# Tuning a nanobody against an antibiotic biosynthesis monooxygenase

The target is an antibiotic biosynthesis monooxygenase from Actinomycetota.

Target sequence: MSLVVVAHIRAKEGQEAALEEALSALVLASHDEEGCIAYALHRNVEDPRDFSTVEQWASPEAIGAHFETDHLQAVLARAEELLDGAPDIRTYAAIPVGGEKGAL

Starting nanobody (each chain is numbered sequentially): QVQLQESGGGLVQSGGSLRLSCAASRNIDSFIIIGWYRQAPGNQRELVASIIFNGSPLYVDSVKGRFTISRDIAENTVYLQMNSLNPEDTAVYYCKGLLWDGKGVVDYWGKGTQVTVSS

In silico complex, binder last:
């Protein structure tokens, strides 16, 4: 069963563009992972420092493999430079309601 | 300062079982990811199993179905139950945690515990 990951990532003041660039590269590289069903990047419309990803993974194993990839590790290595606080990463199982419109 | 301390290693016959423990000096649910790596003689350290912050487990293919990772938040401990052991599982097993340390994301490693599986 697929899983949804929602991450909230906050840029240090002045690092908004650098974080967006790093996250954009991460998204593109993540699309090449076998277990990645979706990986989408968003910016808070009212706060340019606040980003989110909404991701869909084929399995918990795919999520774990993602954390061991070079492309994710490269972003984590820059966390002190780019991030204002710890990322908030949570994993969800779908609650199917409403057919196609209730699915990602 | 974060400390991870492994225990439970030892010598076991092929087909046997061991349970490894990793005691953390910090709330175990505050790690972004925590789990087990192993290093056999002459090899690089490799991932075995891990738990991400919401309790979801990851296993590499070679241990899937034989090993179970779990955590006990009240005891600040991560466990690796290893069943159906074979000589290729012989290695030093390390606990590793990935944590936000107040300014960055940092890996913390334990000192390792030896697991030896005799044929």
């Amino acid at each position: 069963m697929s899983l949804v990951v929602v991450a909230h990532i906050r840029a240090k003041e002045g690092q908004e563009a650098a974080l967006e660039e790093a996250l954009s590269a991460l998204v593109l590289a993540s699309h090449d992972e076998e277990g990645c069903i979706a990986y989408a990047l968003h910016r808070n419309v009212e706060d340019p420092r606040d980003f989110s990803t909404v991701e869909q993974w084929a399995s918990p194993e795919a999520i774990g493999a993602h954390f061991e990839t070079d492309h994710l590790q490269a972003v984590l290595a820059r966390a002190e430079e780019l991030l204002d606080g710890a990322p908030d990463i949570r994993t969800y199982a779908a609650i199917p309601v409403g057919g196609e419109k209730g699915a990602l | 300062q974060v400390q991870l301390q492994e225990s439970g290693g030892g010598l076991v016959q092929s087909g046997g079982s061991l349970r490894l423990s990793c005691a953390a000096s910090r709330n175990i649910d505050s790690f972004i990811i925590i789990g087990w790596y192993r290093q056999a003689p002459g090899n690089q350290r490799e991932l075995v199993a891990s738990i991400i912050f919401n309790g979801s487990p990851l296993y590499v293919d070679s241990v899937k179905g034989r090993f179970t990772i779990s955590r006990d938040i009240a005891e600040n401990t991560v466990y690796l139950q290893m069943n159906s052991l074979n000589p290729e599982d012989t290695a030093v097993y390390y606990c590793k945690g990935l944590l936000w340390d107040g300014k960055g994301v940092v890996d913390y490693w334990g000192k390792g515990t030896q697991v030896t599986v005799s044929s």

All structures and outcomes here come from computer predictions, and none is a laboratory measurement.

## Mutant 1: p.Asn54Ser

With p.Asn54Ser in the binder's CDR2, computed binding stays about level. Asn54 hydrogen-bonds to target Thr91, including its backbone, while the shorter serine rests against Arg90. The pose shifts: binder Phe53 trades target Ile89 for Asp88, and binder Ile32 and Ile52 reach Pro87 and Ile89, perhaps offsetting the lost bonds. The starting sequence remains the working design.

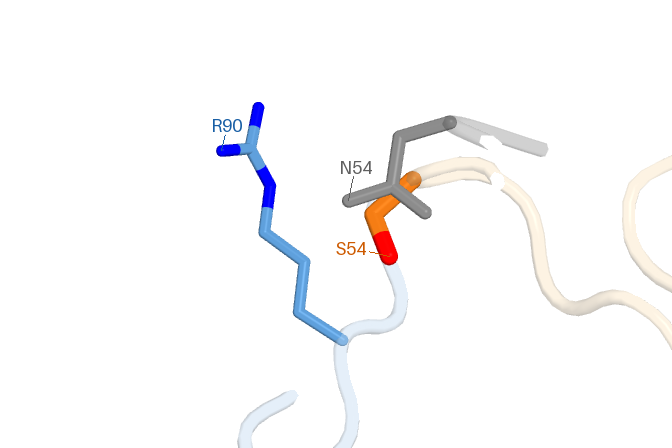
p.Asn54Ser near Arg90, with the old binder laid onto the new pose, the old side chain gray, the new one orange and the target blue. Dashes in these pictures mark polar contacts in a single prediction; the description keeps to bonds found in a majority of the models.

## Mutant 2: p.Phe53Ile

The CDR2 change p.Phe53Ile makes little difference to predicted affinity. Phe53 lies against Ile89 and Arg90 on a target strand, whereas isoleucine finds no stable partner. The binder moves, possibly compensating: its Ile32, Ile52 and Val60 meet target Pro87, Ile89 and Glu61, respectively. The change is not kept.

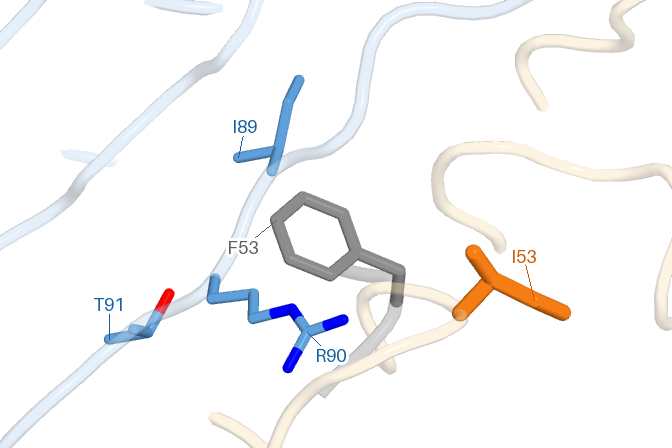
p.Phe53Ile beside target Ile89, Arg90 and Thr91.

## Mutant 3: p.Phe53Leu

At the same position, p.Phe53Leu is predicted to bind about as well as the working design. Leucine gives up the ring's contacts and only grazes target Pro87. Binder Ile32 and Ile52 again pick up Pro87 and Ile89, and Leu58 reaches target Ile63, so neighbors seem able to cover for the ring here. Phe53 stays.

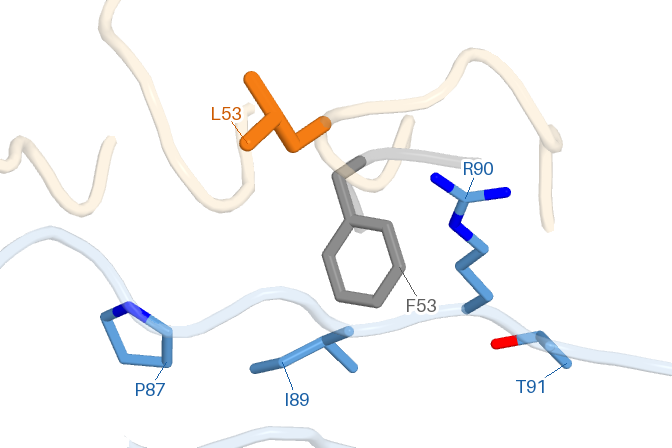
p.Phe53Leu with target Pro87, Ile89, Arg90 and Thr91.

## Mutant 4: p.Leu58Arg

Computed binding goes down with p.Leu58Arg in CDR2. Leu58 brushes target Pro60, Glu61, Gly64 and Ala65, but the mutant cannot be placed reliably. Although Glu61 offers an opposite charge, a long, charged side chain may fit poorly against this mostly nonpolar helix surface. Leucine is retained.

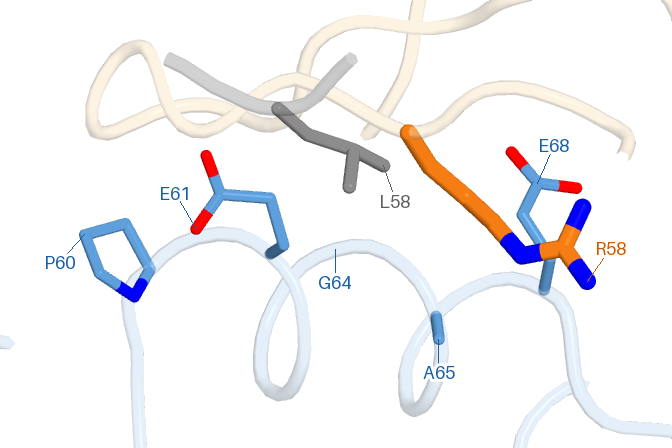
p.Leu58Arg with target Pro60, Glu61, Gly64, Ala65 and Glu68.

## Mutant 5: p.Ile52Leu and p.Pro57Ser

Combining p.Ile52Leu and p.Pro57Ser in CDR2 lowers predicted affinity. In the working design, Ile52 sits against target Phe67 and Pro57 skims Glu61; the mutant has no dependable pose. Either altered branching or the loss of proline's rigidity could be responsible, and both changes are dropped.

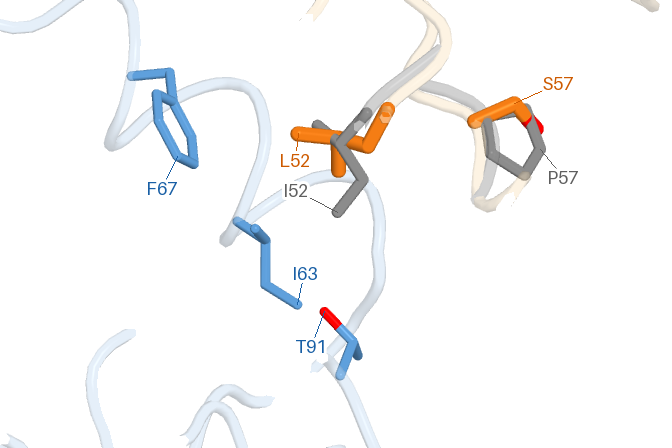
p.Ile52Leu and p.Pro57Ser laid onto the earlier pose, near target Ile63, Phe67 and Thr91.

## Mutant 6: p.Ile33Val

In CDR1, p.Ile33Val leaves computed binding essentially unchanged. Both residues press against target Phe67. Valine is a carbon shorter but still hydrophobic and beta-branched, which appears sufficient. The working design keeps Ile33.

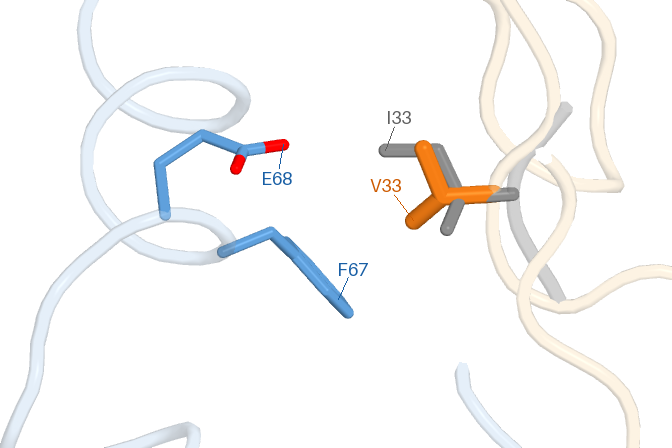
p.Ile33Val beside target Phe67 and Glu68.

## Mutant 7: p.Ile33Asn

The p.Ile33Asn mutant is predicted to bind worse. A polar amide replaces the hydrocarbon that touches target Phe67, and no convincing pose emerges. Burying an amide against that ring would probably cost hydrogen bonds to water with little in return. The change is discarded.

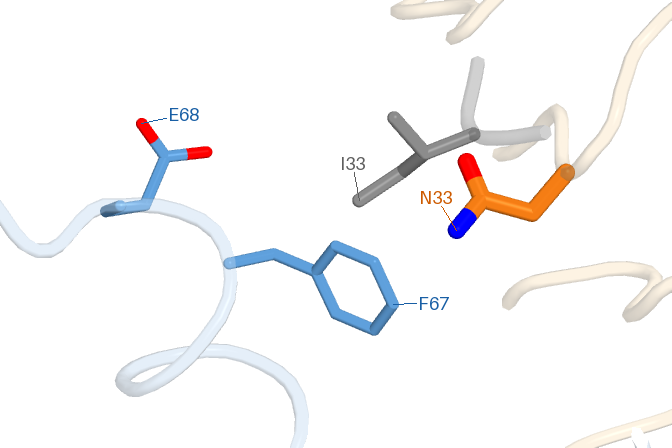
p.Ile33Asn beside target Phe67 and Glu68.

## Mutant 8: p.Ile33Ser

Predicted affinity is also lower with p.Ile33Ser, and the binder's placement is again uncertain. Small, polar serine likely cannot cover target Phe67 as isoleucine or valine does. Ile33 stays.

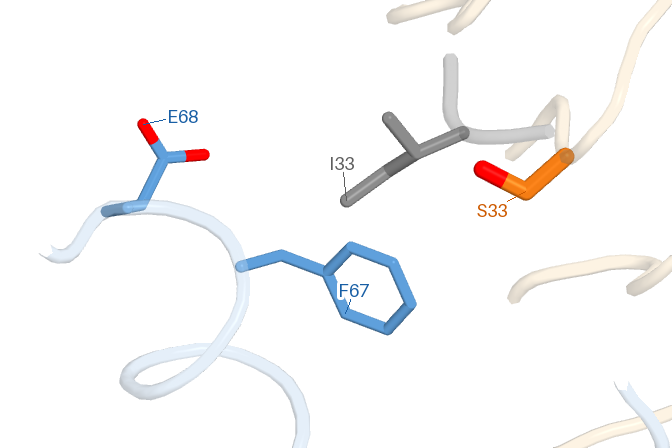
p.Ile33Ser beside target Phe67 and Glu68.

## Mutant 9: p.Leu58Ile

With p.Leu58Ile, computed binding goes up sharply. Where leucine only brushes the target helix, isoleucine settles against Pro60 and Glu61. Binder Ile52 also gains target Pro60, and Phe53 gains Val5 and Ile63. Moving the branch closer to the backbone seems to seat CDR2 more snugly without adding bulk or charge. This mutant becomes the working design.

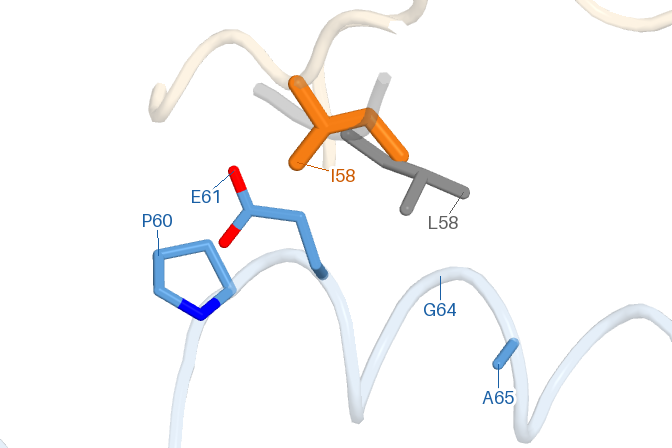
p.Leu58Ile with target Pro60, Glu61, Gly64 and Ala65.

## Mutant 10: p.Phe53Ile

Tried on the new working design, p.Phe53Ile is predicted to bind much worse. Phe53 now nestles among target Val5, Ile63, Phe67 and Ile89, and isoleucine holds none of them steadily. Binder Ile32 gains target Pro87, but Ile52 and Ser56 lose Pro60, and Asn54 loses Thr91. The same change is neutral in mutant 2, which suggests that the ring matters more once it occupies this hydrophobic patch. Phe53 is retained.

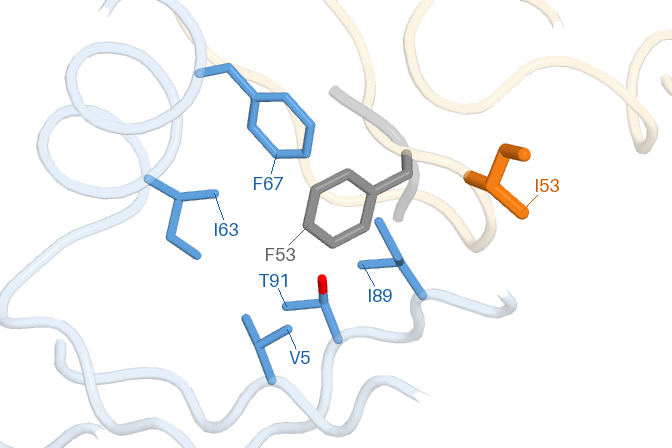
p.Phe53Ile with target Val5, Ile63, Phe67, Ile89 and Thr91.

## Mutant 11: p.Ile52Phe and p.Asn54Ser

Together, p.Ile52Phe and p.Asn54Ser raise predicted affinity, and the pose shifts. Ile52 touches target Pro60 and Ile63, whereas Phe52 spans Phe67, Ile89 and Thr91. Position 54 exchanges its contact with Thr91 for a hydrogen bond to the Ile89 backbone and a contact with Arg90.

Binder Ile32 gains target Leu76 and Pro87, and Ser56 gains Arg90, while Phe53 leaves Val5, Ile63 and Phe67. The new ring may take over part of the old one's job, bridging helix and strand. Neither change is tested alone on this working design, so the credit belongs to the pair, and both are carried forward.

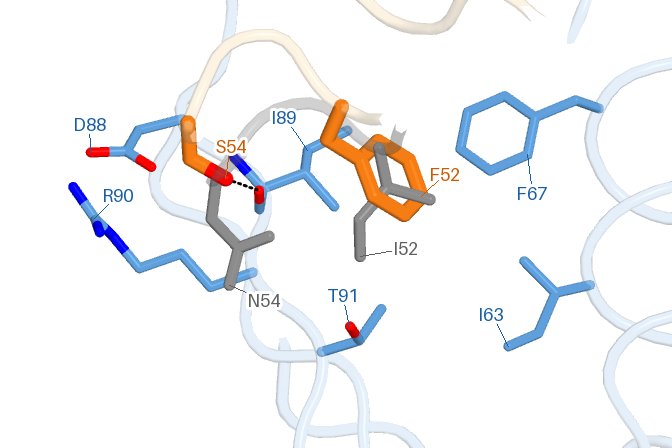
p.Ile52Phe and p.Asn54Ser near target Ile63, Phe67 and Asp88 to Thr91, with the old binder laid onto the new pose.

## Mutant 12: p.Ile32Leu

Computed binding drops steeply with p.Ile32Leu in CDR1. Isoleucine touches both target Leu76 and Pro87, but leucine keeps only Pro87, and neighboring Ile33 loses target Phe67. The two side chains are isomers, so shape is the likely cause. The change is rejected.

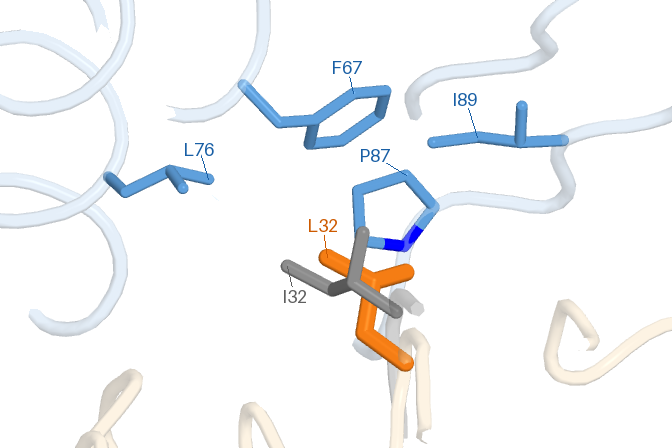
p.Ile32Leu with target Phe67, Leu76, Pro87 and Ile89.

## Mutant 13: p.Ile33Pro

For p.Ile33Pro, predicted affinity is far lower. Proline still touches target Phe67, and binder Lys103 gains a backbone hydrogen bond with Glu80, but Ile32 loses target Leu76. These contacts hardly explain so large a fall; proline's constrained backbone may distort CDR1. Isoleucine remains.

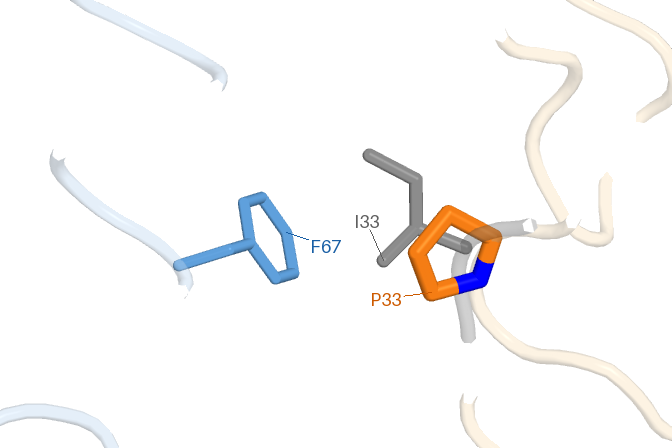
p.Ile33Pro beside target Phe67.

## Mutant 14: p.Ile33Gln

The p.Ile33Gln mutant is predicted to bind much worse and has no reliable pose. As with asparagine and serine, a polar group seems a poor substitute for isoleucine against target Phe67. The working design is unchanged.

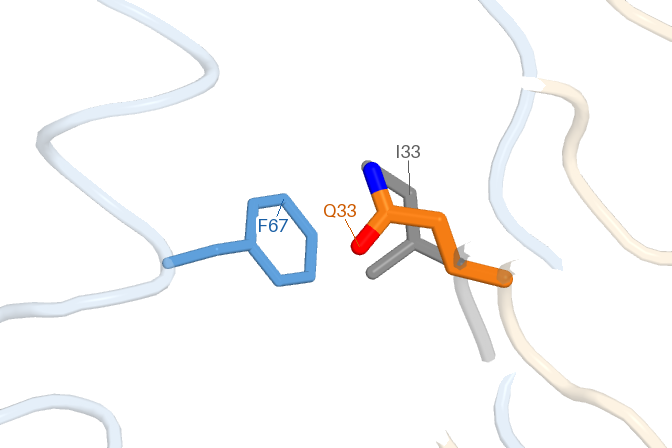
p.Ile33Gln beside target Phe67.

## Mutant 15: p.Trp100Leu and p.Asp107Ser

In CDR3, p.Trp100Leu with p.Asp107Ser sends computed binding down. Trp100 covers target Ala79 and the loop residues Leu83, Gly85 and Ala86; leucine reaches only Leu76 and Ala79. Ser107 removes a negative charge near target Glu68 but makes no lasting contact.

Elsewhere, binder Ile32 and Leu98 lose target Leu76, Phe53 gains Ala86, Val105 gains Gln73, and Ser56 swaps packing on Thr91 for a hydrogen bond. Losing the broad indole may outweigh any relief of repulsion, though the two effects cannot be separated. Neither change is kept.

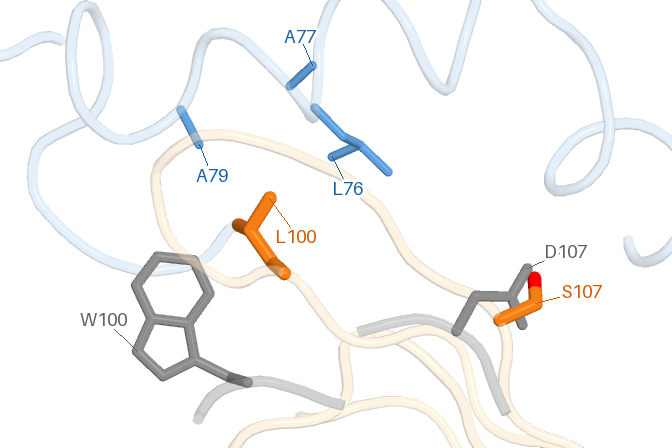
p.Trp100Leu and p.Asp107Ser with target Leu76, Ala77 and Ala79, the old binder laid onto the new pose.

## Mutant 16: p.Asp101Leu

Predicted affinity is higher with p.Asp101Leu in CDR3. Neither residue touches the target consistently, and the new contact lies elsewhere, between binder Lys96 and target Glu68. The effect is presumably indirect, perhaps through loop shape or less negative charge facing an acidic target. This mutant becomes the working design.

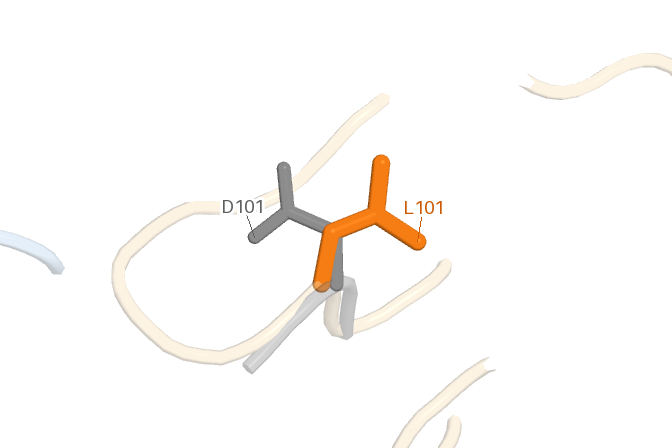
p.Asp101Leu, with no target residue close enough to draw.

## Mutant 17: p.Tyr59Phe

After p.Tyr59Phe in CDR2, computed binding holds steady. Either ring only grazes target Pro60, so the hydroxyl seems to contribute little. Tyr59 stays.

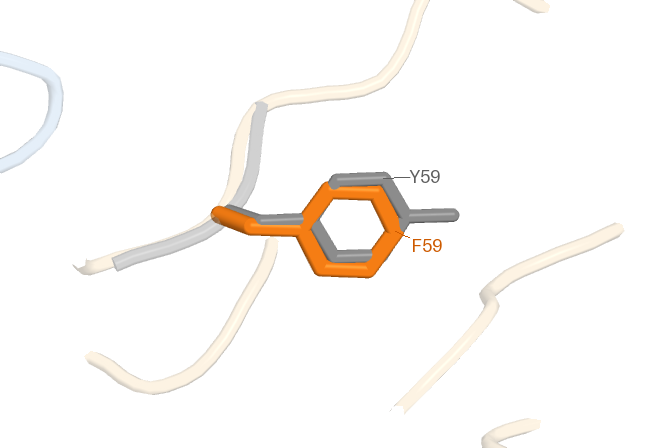
p.Tyr59Phe, with no target residue close enough to draw.

## The final design

Mutant 16 is the best overall, carrying p.Ile52Phe, p.Asn54Ser, p.Leu58Ile and p.Asp101Leu. It is predicted to bind far better than the starting nanobody, with a confidently modelled interface.

Final sequence: QVQLQESGGGLVQSGGSLRLSCAASRNIDSFIIIGWYRQAPGNQRELVASIFFSGSPIYVDSVKGRFTISRDIAENTVYLQMNSLNPEDTAVYYCKGLLWLGKGVVDYWGKGTQVTVSS

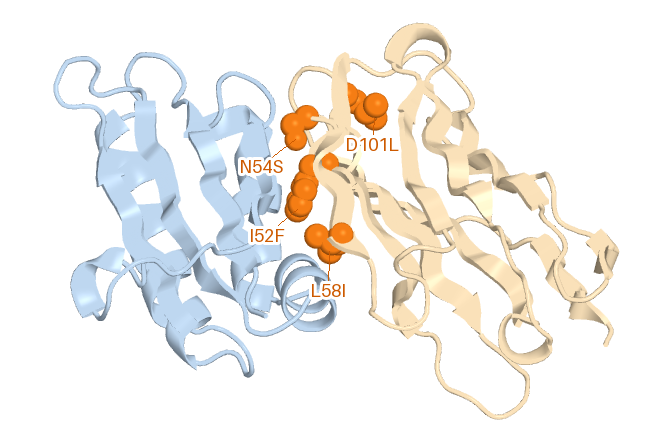
The final complex, with the target pale blue, the binder pale orange and the changed side chains as orange spheres.

## What this target wants

The predictions favor a hydrophobic cluster around target Phe67, formed by binder Ile32, Ile33, Phe52 and Leu98. Beta-branched side chains do best at several positions: isoleucine at 32, which also reaches target Leu76 and Pro87; isoleucine or valine at 33; and isoleucine at 58, against Pro60, Ile63 and Thr91.

Along the target strand, they favor Phe52 paired with a small, polar Ser54. Binder Ser54 and Ser56 hydrogen-bond to the backbone of Ile89 and Thr91, and the Pro57 backbone also bonds to Thr91. In CDR3, the favored design keeps a broad Trp100 over target Ala79 and the adjoining loop, with leucine in place of aspartate at 101. Binder Tyr37 and Lys96 meet target Glu68, and Lys103 meets Glu80.

The predictions argue against polar residues or proline at binder position 33, leucine at 32 and arginine at 58. Replacing Phe53 or Trp100 with a smaller side chain also calls for caution: the first is costly when its ring fills the hydrophobic patch, and the second fares worse in the one combination tried.